# A nanobody interface on a Burkholderiales helix-turn-helix protein

The target was a helix-turn-helix protein from Burkholderiales, or possibly one domain of it, and the binder was a nanobody (VHH) set against its helices. All structures and binding effects described here were computed, not measured.

Target sequence: MISAFGEFVRDLRHKHSELLKDMAEKLTVTSAFLSAVETGRKSIPADWCQKIAAHYALPKSQVTKLKQAIDESQRSVTIDLDGQSAARRGVAVALARRFNELSDEELMQLRQNMFLLKPKGDK

Starting binder sequence: QLQLVESGGGLVQAGGSLRLSCTASGSAYYMGWFRQGPGKEREFVASILVGNGKTYYVDSVKGRFTISRDNAKNTLYLQMNSLKSEDTAVYYCAAEEYDDDKITYHWGKGTRVTVSS

Structure prediction before any mutation:
């Protein structure tokens, strides 16, 4: 099954009349590796958003769609805790450890509350 | 910066219906509606994940309100049916936006809904 990231980059290749090999060359990987990333079997390398945006001269609206597709397709996310306060470390560890215990509804409540923590312009 | 403009608020009798719209100046990952009733804090009403269309509702509106989105027009809707006086509030459109490597949160100015008995 193709991921949201895979759908984005396949569409991008079609618009530029490219083959899988052409994009793999631009990203400095094999065609097999690119195909595995497109199907969600491998993680999306951290620098690919920047590389793809640069190689294809993507406007900001397309970079935003690419970032969203990456977030929907990525196998993991990492929070670097080096040098972080005890409070920041504690929150990150608590979320990571409880992530699989909480329901989608409970996790979405946390996401909904993030709107209220740093509202822009209205307060 | 992402701009959100609500419309569709007004006065409606209990049991009635109203449809709110929110037009966004750009793309967003996650959009929703919050509301603030008289003397109350702003609270979550409904939200939608733009990528897969999954929706979420506060329990008090489930079965009565429906959130939807027209992706081509960057427009978010809230269909409000079977309105109650407790639904009286200013309704705010809200969205997440990626700005570089950060998520920023954006709010509209709000549209007033008054439900009379």
């Amino acid at each position: 099954m193709i991921s949201a990231f895979g759908e984005f980059v396949r569409d991008l290749r079609h618009k530029h009349s490219e083959l899988l090999k052409d994009m793999a060359e631009k990203l400095t990987v094999t065609s097999a590796f690119l195909s595995a990333v497109e199907t969600g079997r491998k993680s999306i390398p951290a620098d690919w958003c920047q590389k793809i945006a640069a190689h294809y001269a993507l406007p900001k609206s397309q970079v935003t769609k690419l970032k969203q597709a990456i977030d929907e397709s990525q196998r993991s996310v990492t929070i670097d805790l080096d040098g972080q306060s005890a409070a920041r470390r504690g929150v990150a560890v608590a979320l990571a450890r409880r992530f699989n215990e909480l329901s989608d509804e409970e996790l979405m409540q946390l996401r909904q509350n993030m709107f209220l923590l740093k509202p822009k312009g209205d307060k | 910066q992402l701009q959100l403009v609500e419309s569709g608020g007004g006065l409606v009798q209990a049991g009635g219906s109203l449809r709110l719209s929110c037009t966004a100046s750009g793309s967003a990952y996650y959009m929703g509606w919050f509301r603030q009733g008289p003397g109350k804090e702003r609270e979550f009403v409904a939200s939608i994940l733009v990528g897969n269309g999954k929706t979420y509702y506060v329990d008090s509106v489930k079965g009565r309100f429906t959130i939807s989105r027209d992706n081509a027009k960057n427009t978010l809707y809230l269909q409000m049916n079977s309105l109650k006086s407790e639904d009286t509030a200013v309704y705010y459109c809200a969205a997440e936006e990626y700005d570089d490597d950060k998520i920023t949160y954006h709010w509209g100015k709000g549209t007033r809904v008054t439900v009379s008995s």

Residues were numbered sequentially along each chain, without an antibody numbering scheme. The site comprised two helical patches. On the polar one, target K67, Q68 and D71 met binder Y29, Y98 and D100. On the more hydrophobic one, spanning target M108 to L116, binder Y30, F34, A94, E96, Y105 and W107 surrounded target F115, and binder E96 formed a salt bridge with target R111. Each binder mutant was made from, and compared with, the current lead, meaning the best design up to that point.

## Binder loops near target E72, R111 and K67

With G51T/H106Y, the binder was expected to bind less tightly than the starting design. Binder G51 had only grazed target Q68 and E72, whereas T51 lay against E72 and hydrogen-bonded to it. Binder position 106 made no lasting contact in either form. The contacts did not explain the decline, although a branched threonine may have strained a loop shaped around glycine.

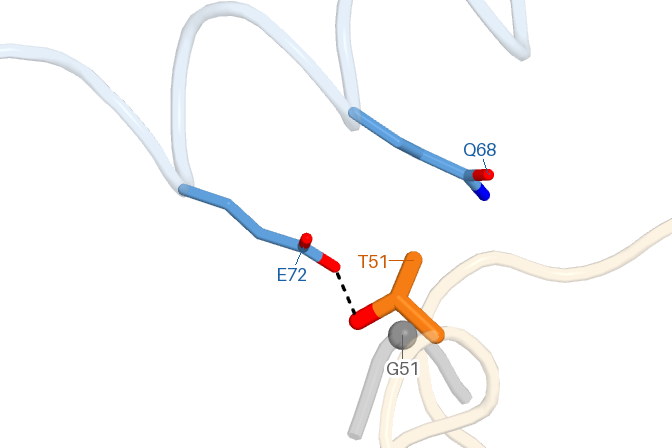
G51T beside target Q68 and E72, with the old side chain in gray, the new one in orange and target residues in blue. These views use one predicted model apiece and draw its polar contacts as dashes; the text goes by what most predictions agree on, which may be fewer bonds.

Against the current lead, E96S/T104E was predicted to give a far poorer binder, with no reliable placement on the target. Binder E96 had paired with target R111 and rested against F115, while binder T104 had no stable contact. Serine is short and uncharged, so loss of the salt bridge was a plausible cause, though the two mutations were not separated.

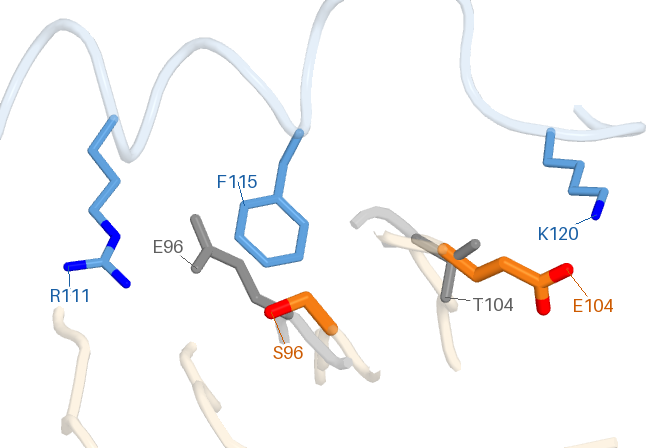
E96S/T104E with target R111, F115 and K120.

By the model's reckoning, the Y29T/E96V mutant was a far weaker binder than the current lead, and its position was uncertain. Threonine removed the ring that binder Y29 had laid across target K67 and Q68, and valine removed the carboxylate facing target R111. Both patches were altered at once, and either change could have been responsible.

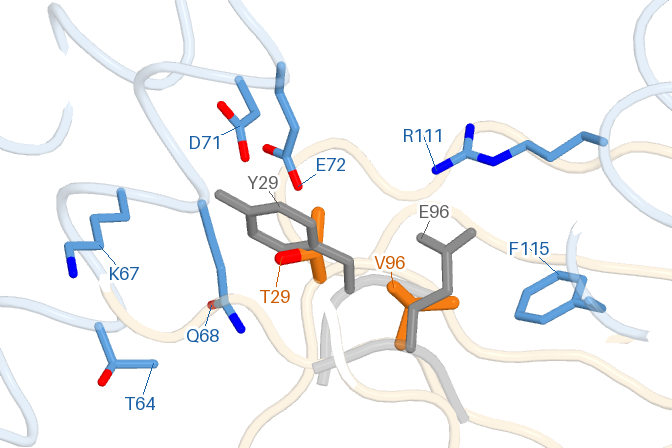
Y29T/E96V with target residues including K67, Q68, R111 and F115.

With D100W/H106I, the binder was expected to bind about as tightly as before, and the starting design remained the current lead. Binder D100 had made a backbone hydrogen bond with target K67; W100 instead leaned on target C49 and K67. Binder position 106 again found no regular partner. The new packing may have roughly offset the lost bond.

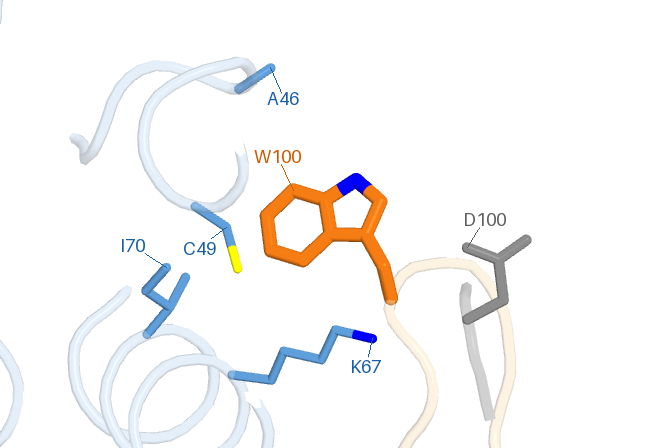
D100W among target A46, C49, K67 and I70.

## The edge facing target Q68 and E72

Against the current lead, L49Y/K54N was predicted to yield a better binder, and both mutations were carried forward. Binder L49 had brushed target M108 and R111, but Y49 held no consistent contact, nor did either residue at binder position 54. Elsewhere, binder Y98 gained packing against target Q68. The benefit may therefore have been indirect, and it could not be assigned to either mutation alone.

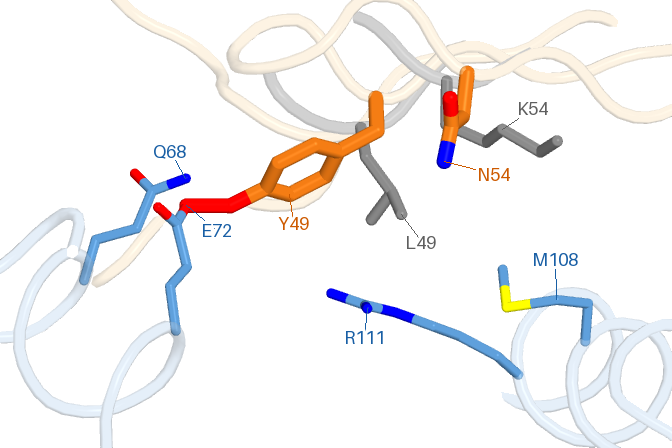
L49Y/K54N with target Q68, E72, M108 and R111.

As modelled, the Y49K/D100W mutant was about as good a binder as the current lead, which was retained. Unlike the tyrosine, binder K49 formed a salt bridge with target E72. Binder W100 kept the backbone hydrogen bond to target K67 that D100 had made. The added charge pair brought no evident net gain, perhaps because water competes well for exposed charges.

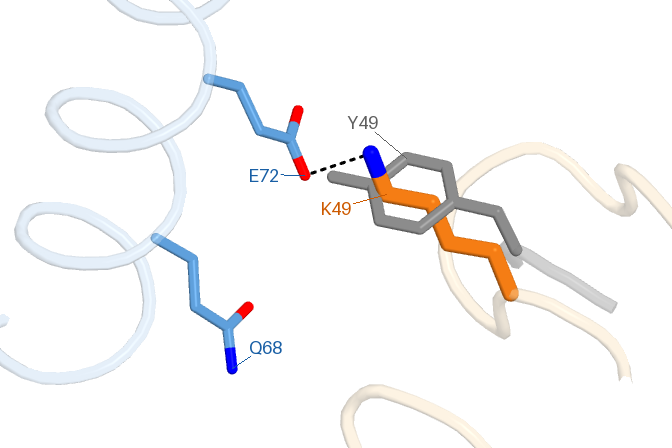
Y49K beside target Q68 and E72.

## The surroundings of target F115 and D71

With E96Y/Y98R, the binder was expected to bind much less tightly, and no dependable complex emerged. Tyrosine at binder position 96 put a bulky neutral ring where a carboxylate had met target R111. Binder Y98 had covered target T64, K67, Q68 and D71 and hydrogen-bonded to D71. Arginine there might have paired with D71, but would also have brought positive charge near K67.

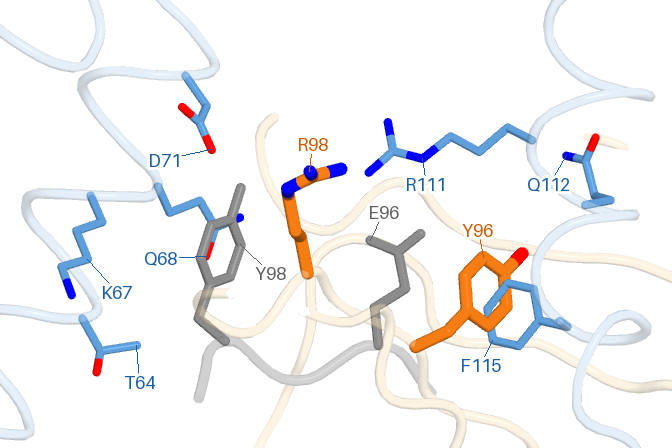
E96Y/Y98R laid onto the earlier design's pose, with target residues including K67, D71, R111 and F115.

Relative to the current lead, A94L/E96D was predicted to leave a much poorer binder that could not be placed with confidence. Binder A94 and E96 had both touched target F115. Leucine may have crowded that ring, while aspartate, though still negative, is one methylene shorter than glutamate and may have fallen short of target R111.

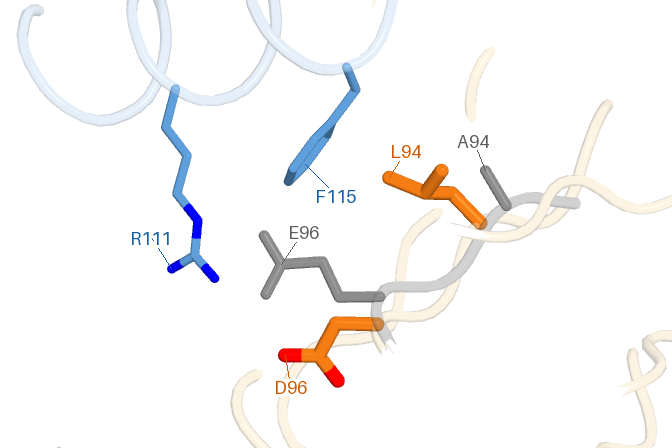
A94L/E96D beside target R111 and F115.

By the model's reckoning, the Y30R/A95V mutant was a weaker binder than the current lead. Binder Y30 had rested on target M108 and R111. R30 contacted target R111 and F115 and hydrogen-bonded to Q112, but its charge lay close to that of R111, suggesting repulsion. Binder position 95 only skimmed target F115 in either form. The nanobody shifted, gaining contacts through its Y29, Y49 and G51, while its Y98 lost packing against target Q68 and D71.

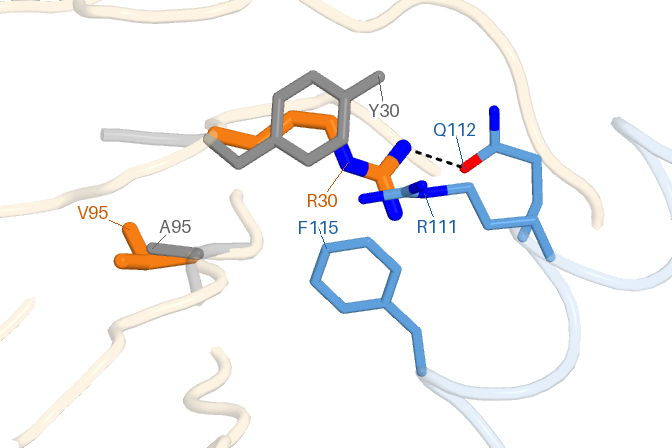
Y30R/A95V with target R111, Q112 and F115, the old binder laid onto the new pose.

With A94Y/Y98Q, binding was expected to be far weaker, and the arrangement of the complex was unresolved. Tyrosine was probably too large for the space that binder A94 occupied beside target F115. Glutamine simultaneously removed the ring of binder Y98 from the polar patch, so crowding could not be singled out as the cause.

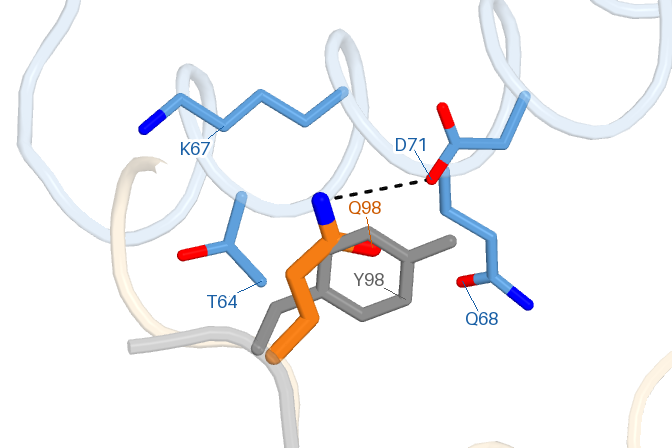
Y98Q with target T64, K67, Q68 and D71.

## The acidic loop and the flanking tyrosines

Against the current lead, D99S/D101N was predicted to give a poorer binder. Binder D101 had formed a salt bridge with target K67, which neutral N101 scarcely reached. Binder position 99 had no settled partner before or after. The packing of binder Y98 against target D71 and the backbone bond from binder D100 to target K67 also disappeared, suggesting that negative charge had helped to seat this loop.

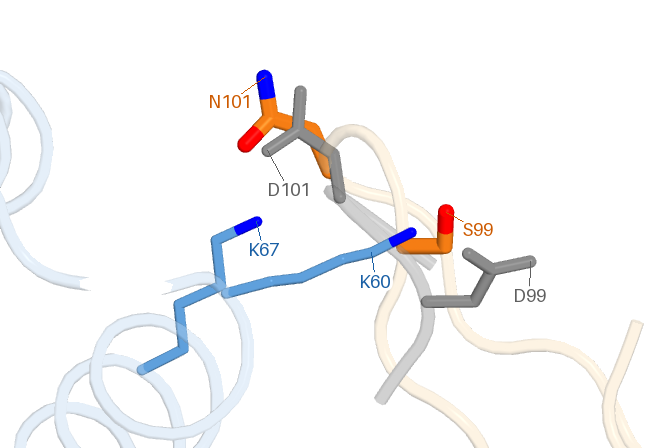
D99S/D101N with target K60 and K67.

The Y56F/D100T mutant was computed to be a weaker binder than the current lead. Binder F56 lay against target M108 as the tyrosine had, and binder T100 preserved the backbone hydrogen bond to target K67. These unchanged contacts left the result unexplained, although the missing tyrosine hydroxyl or the reduced negative charge near the lysine may have mattered.

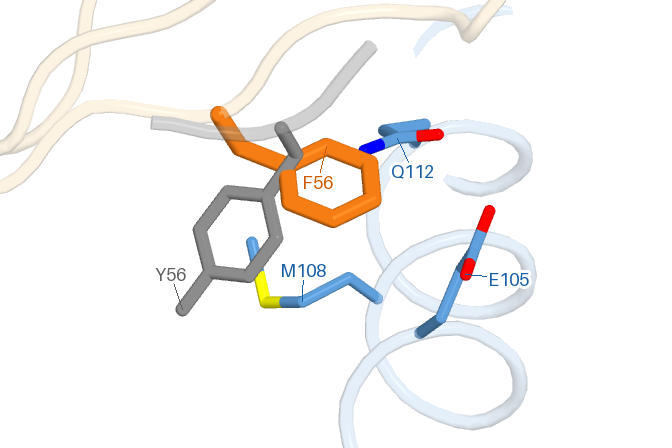
Y56F beside target E105, M108 and Q112.

With Y30D/Y105V, the binder was expected to bind less tightly. Binder D30 exchanged the tyrosine's packing against target M108 and R111 for a salt bridge with R111. Binder V105 still touched target F115 but no longer M114. The nanobody moved: its S27, Y29 and V50 gained contacts with target T64, D71 and Q68, respectively, while its Y98 lost some packing and its D100 lost the backbone bond. The new salt bridge apparently did not compensate for what was given up.

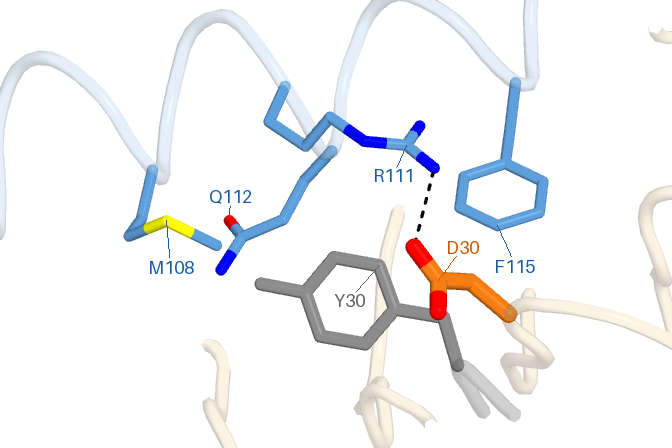
Y30D among target M108, R111, Q112 and F115.

Compared with the current lead, S47G/Y49V was predicted to leave a poorer binder. Glycine lost the faint contact of binder S47 with target Q112, and binder V49 merely grazed target E72 and R111, where Y49 had held no stable contact. Binder Y29 and Y30 gained hydrogen bonds to target D71 and Q112, respectively. However, binder Y98 lost the packing against target Q68 that had arrived with L49Y/K54N, which may have contributed.

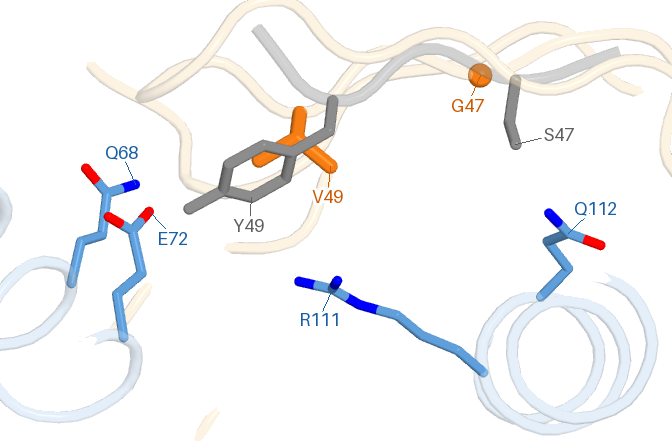
S47G/Y49V with target Q68, E72, R111 and Q112.

## The third binding loop and the adjoining framework

By the model's reckoning, the A95K/E96G mutant was a far weaker binder than the current lead, and it had no trustworthy bound position. Lysine introduced a long, positive side chain where binder A95 had just reached target F115. Glycine removed both the salt bridge to target R111 and the side-chain packing against F115, and may also have loosened the base of the loop.

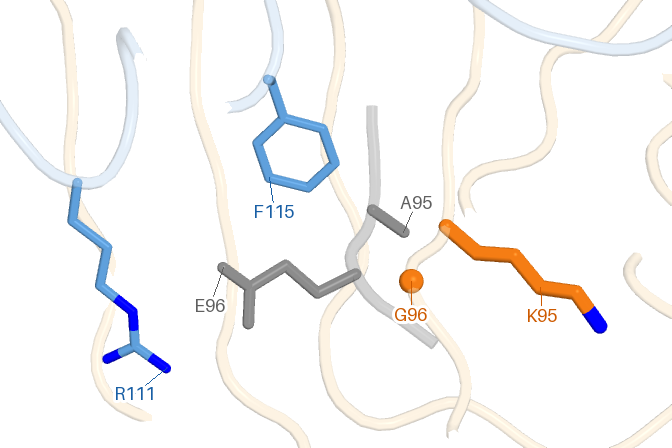
A95K/E96G beside target R111 and F115.

With Y98H/Y105V, the binder was expected to bind much more tightly, and this mutant became the current lead. Binder H98 only brushed target K67 and R111, giving up the tyrosine's broad packing and its hydrogen bond to target D71. Binder V105 kept target F115 but lost M114, and binder D100 lost its backbone bond. In exchange, binder S27 settled against target S61 and T64, and binder Y29 against target K67.

The contacts of the mutated residues did not account for the gain; the smaller side chains may have let the first binding loop sit closer to the helix. Y105V had fared worse alongside Y30D, but neither it nor Y98H was examined alone, so the credit belonged to the pair.

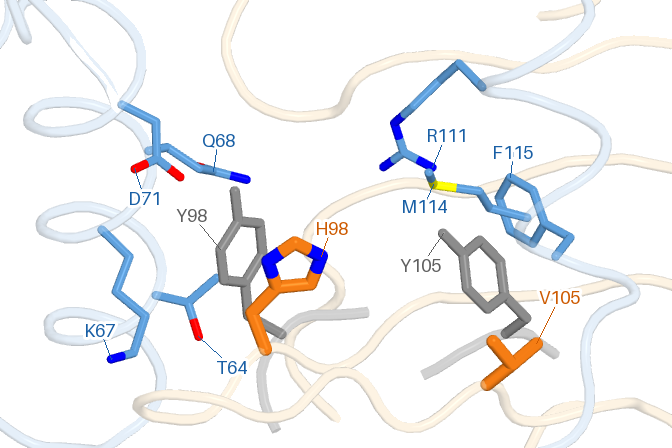
Y98H/Y105V with target residues including K67, D71, R111, M114 and F115.

Against the current lead, Y30L/Y56L was predicted to give a poorer binder. Binder Y30 had lain against target R111 and F115 and hydrogen-bonded to Q112, whereas L30 retained only F115. Binder L56 kept target M108 and Q112 but lost E105. Binder G51 and N52 gained hydrogen bonds on the polar patch, but binder S27 lost its packing and binder Y49 lost a hydrogen bond to target E72. Leucine seemed to lack the reach and polar tip of tyrosine at one or both positions.

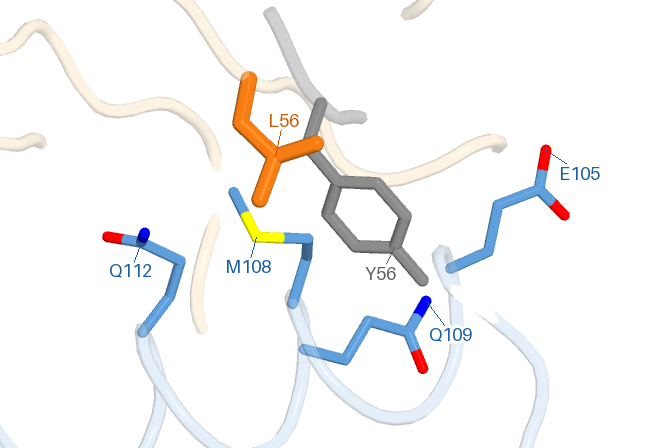
Y56L among target E105, M108, Q109 and Q112.

As modelled, the G32W/H98D mutant was a much weaker binder than the current lead and could not be reliably positioned. Binder G32 had lain at the margin of target F115, where tryptophan probably had too little room. Aspartate replaced a histidine in light contact with target K67 and R111; its charge might have suited those residues but not nearby target D71. The two effects could not be separated.

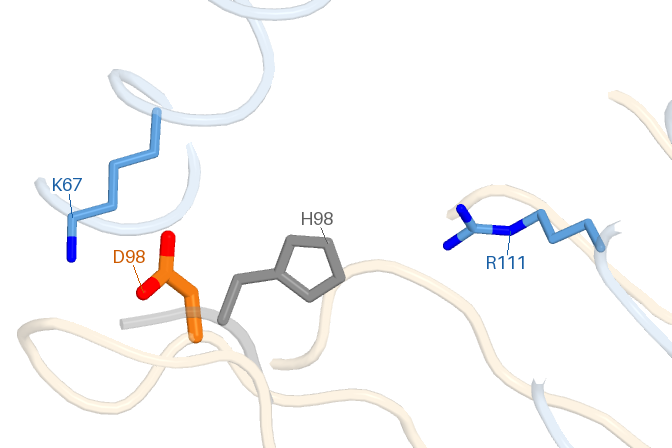
H98D beside target K67 and R111.

With Y30N/E96Q, the binder was expected to bind far less tightly, and no well-defined complex was obtained. Asparagine removed the ring that binder Y30 had presented to target R111 and F115, along with the hydroxyl. Glutamine nearly matched binder E96 in shape but could not form its salt bridge with target R111. This was consistent with a need for the charge, although the lost tyrosine may have shared the blame.

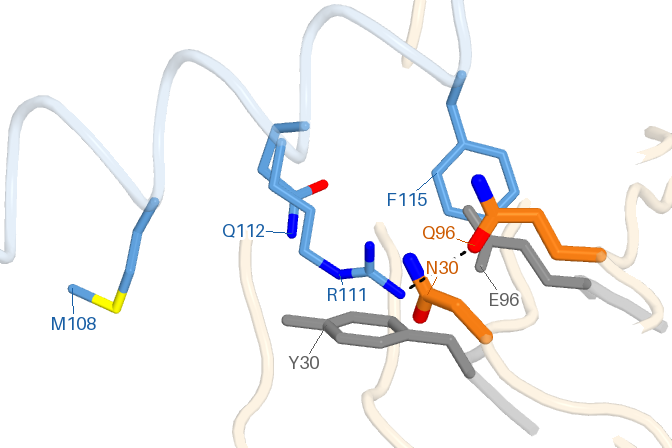
Y30N/E96Q with target M108, R111, Q112 and F115.

## The interface as a whole

The best design overall carried L49Y/K54N/Y98H/Y105V. It was predicted to bind far better than the starting nanobody, and its interface was modelled with confidence.

Final binder sequence: QLQLVESGGGLVQAGGSLRLSCTASGSAYYMGWFRQGPGKEREFVASIYVGNGNTYYVDSVKGRFTISRDNAKNTLYLQMNSLKSEDTAVYYCAAEEHDDDKITVHWGKGTRVTVSS

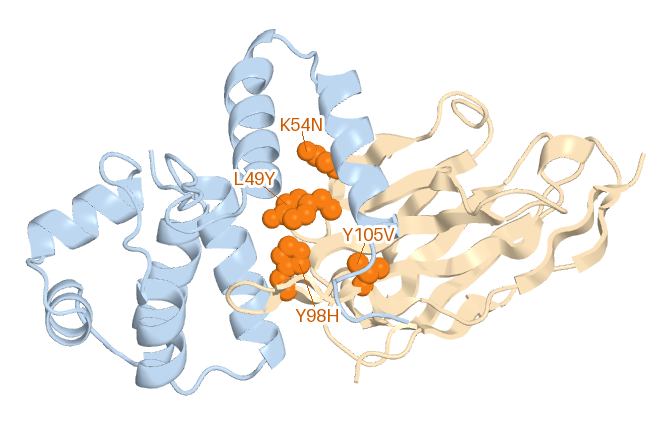
The whole final complex, with the target in pale blue, the binder in pale orange and the side chains that differ from the start as orange spheres.

On the hydrophobic patch, the predictions favored enclosing target F115 with binder Y30, F34, A94, E96, V105 and W107, while binder F34, R42 and W107 covered target L116. Glutamate at binder position 96 appeared to supply both the length and the charge needed for target R111. Every mutant that replaced it fared far worse, although each carried a second mutation. Tyrosines were preferred at binder positions 30 and 56, where they joined binder F44 and S47 around target Q112. Target E105 paired with binder K62, despite the like charge of binder D59 nearby.

On the polar patch, the favored design placed binder S27 against target S61 and T64. Binder Y29 and Y49 combined packing with hydrogen bonds to target D71 and E72, respectively. An acidic loop met the lysines, pairing binder E97 with target K60 and binder D100 with target K67. Histidine and valine together were preferred to tyrosines at binder positions 98 and 105.

The predictions disfavored mutants that replaced binder E96, added bulk at binder positions 32 or 94 beside target F115, set a positive charge at binder position 30, or stripped the aspartates from binder positions 99 and 101. A new hydrogen bond or salt bridge did not by itself signal improvement; how the nanobody sat across both patches appeared to matter more.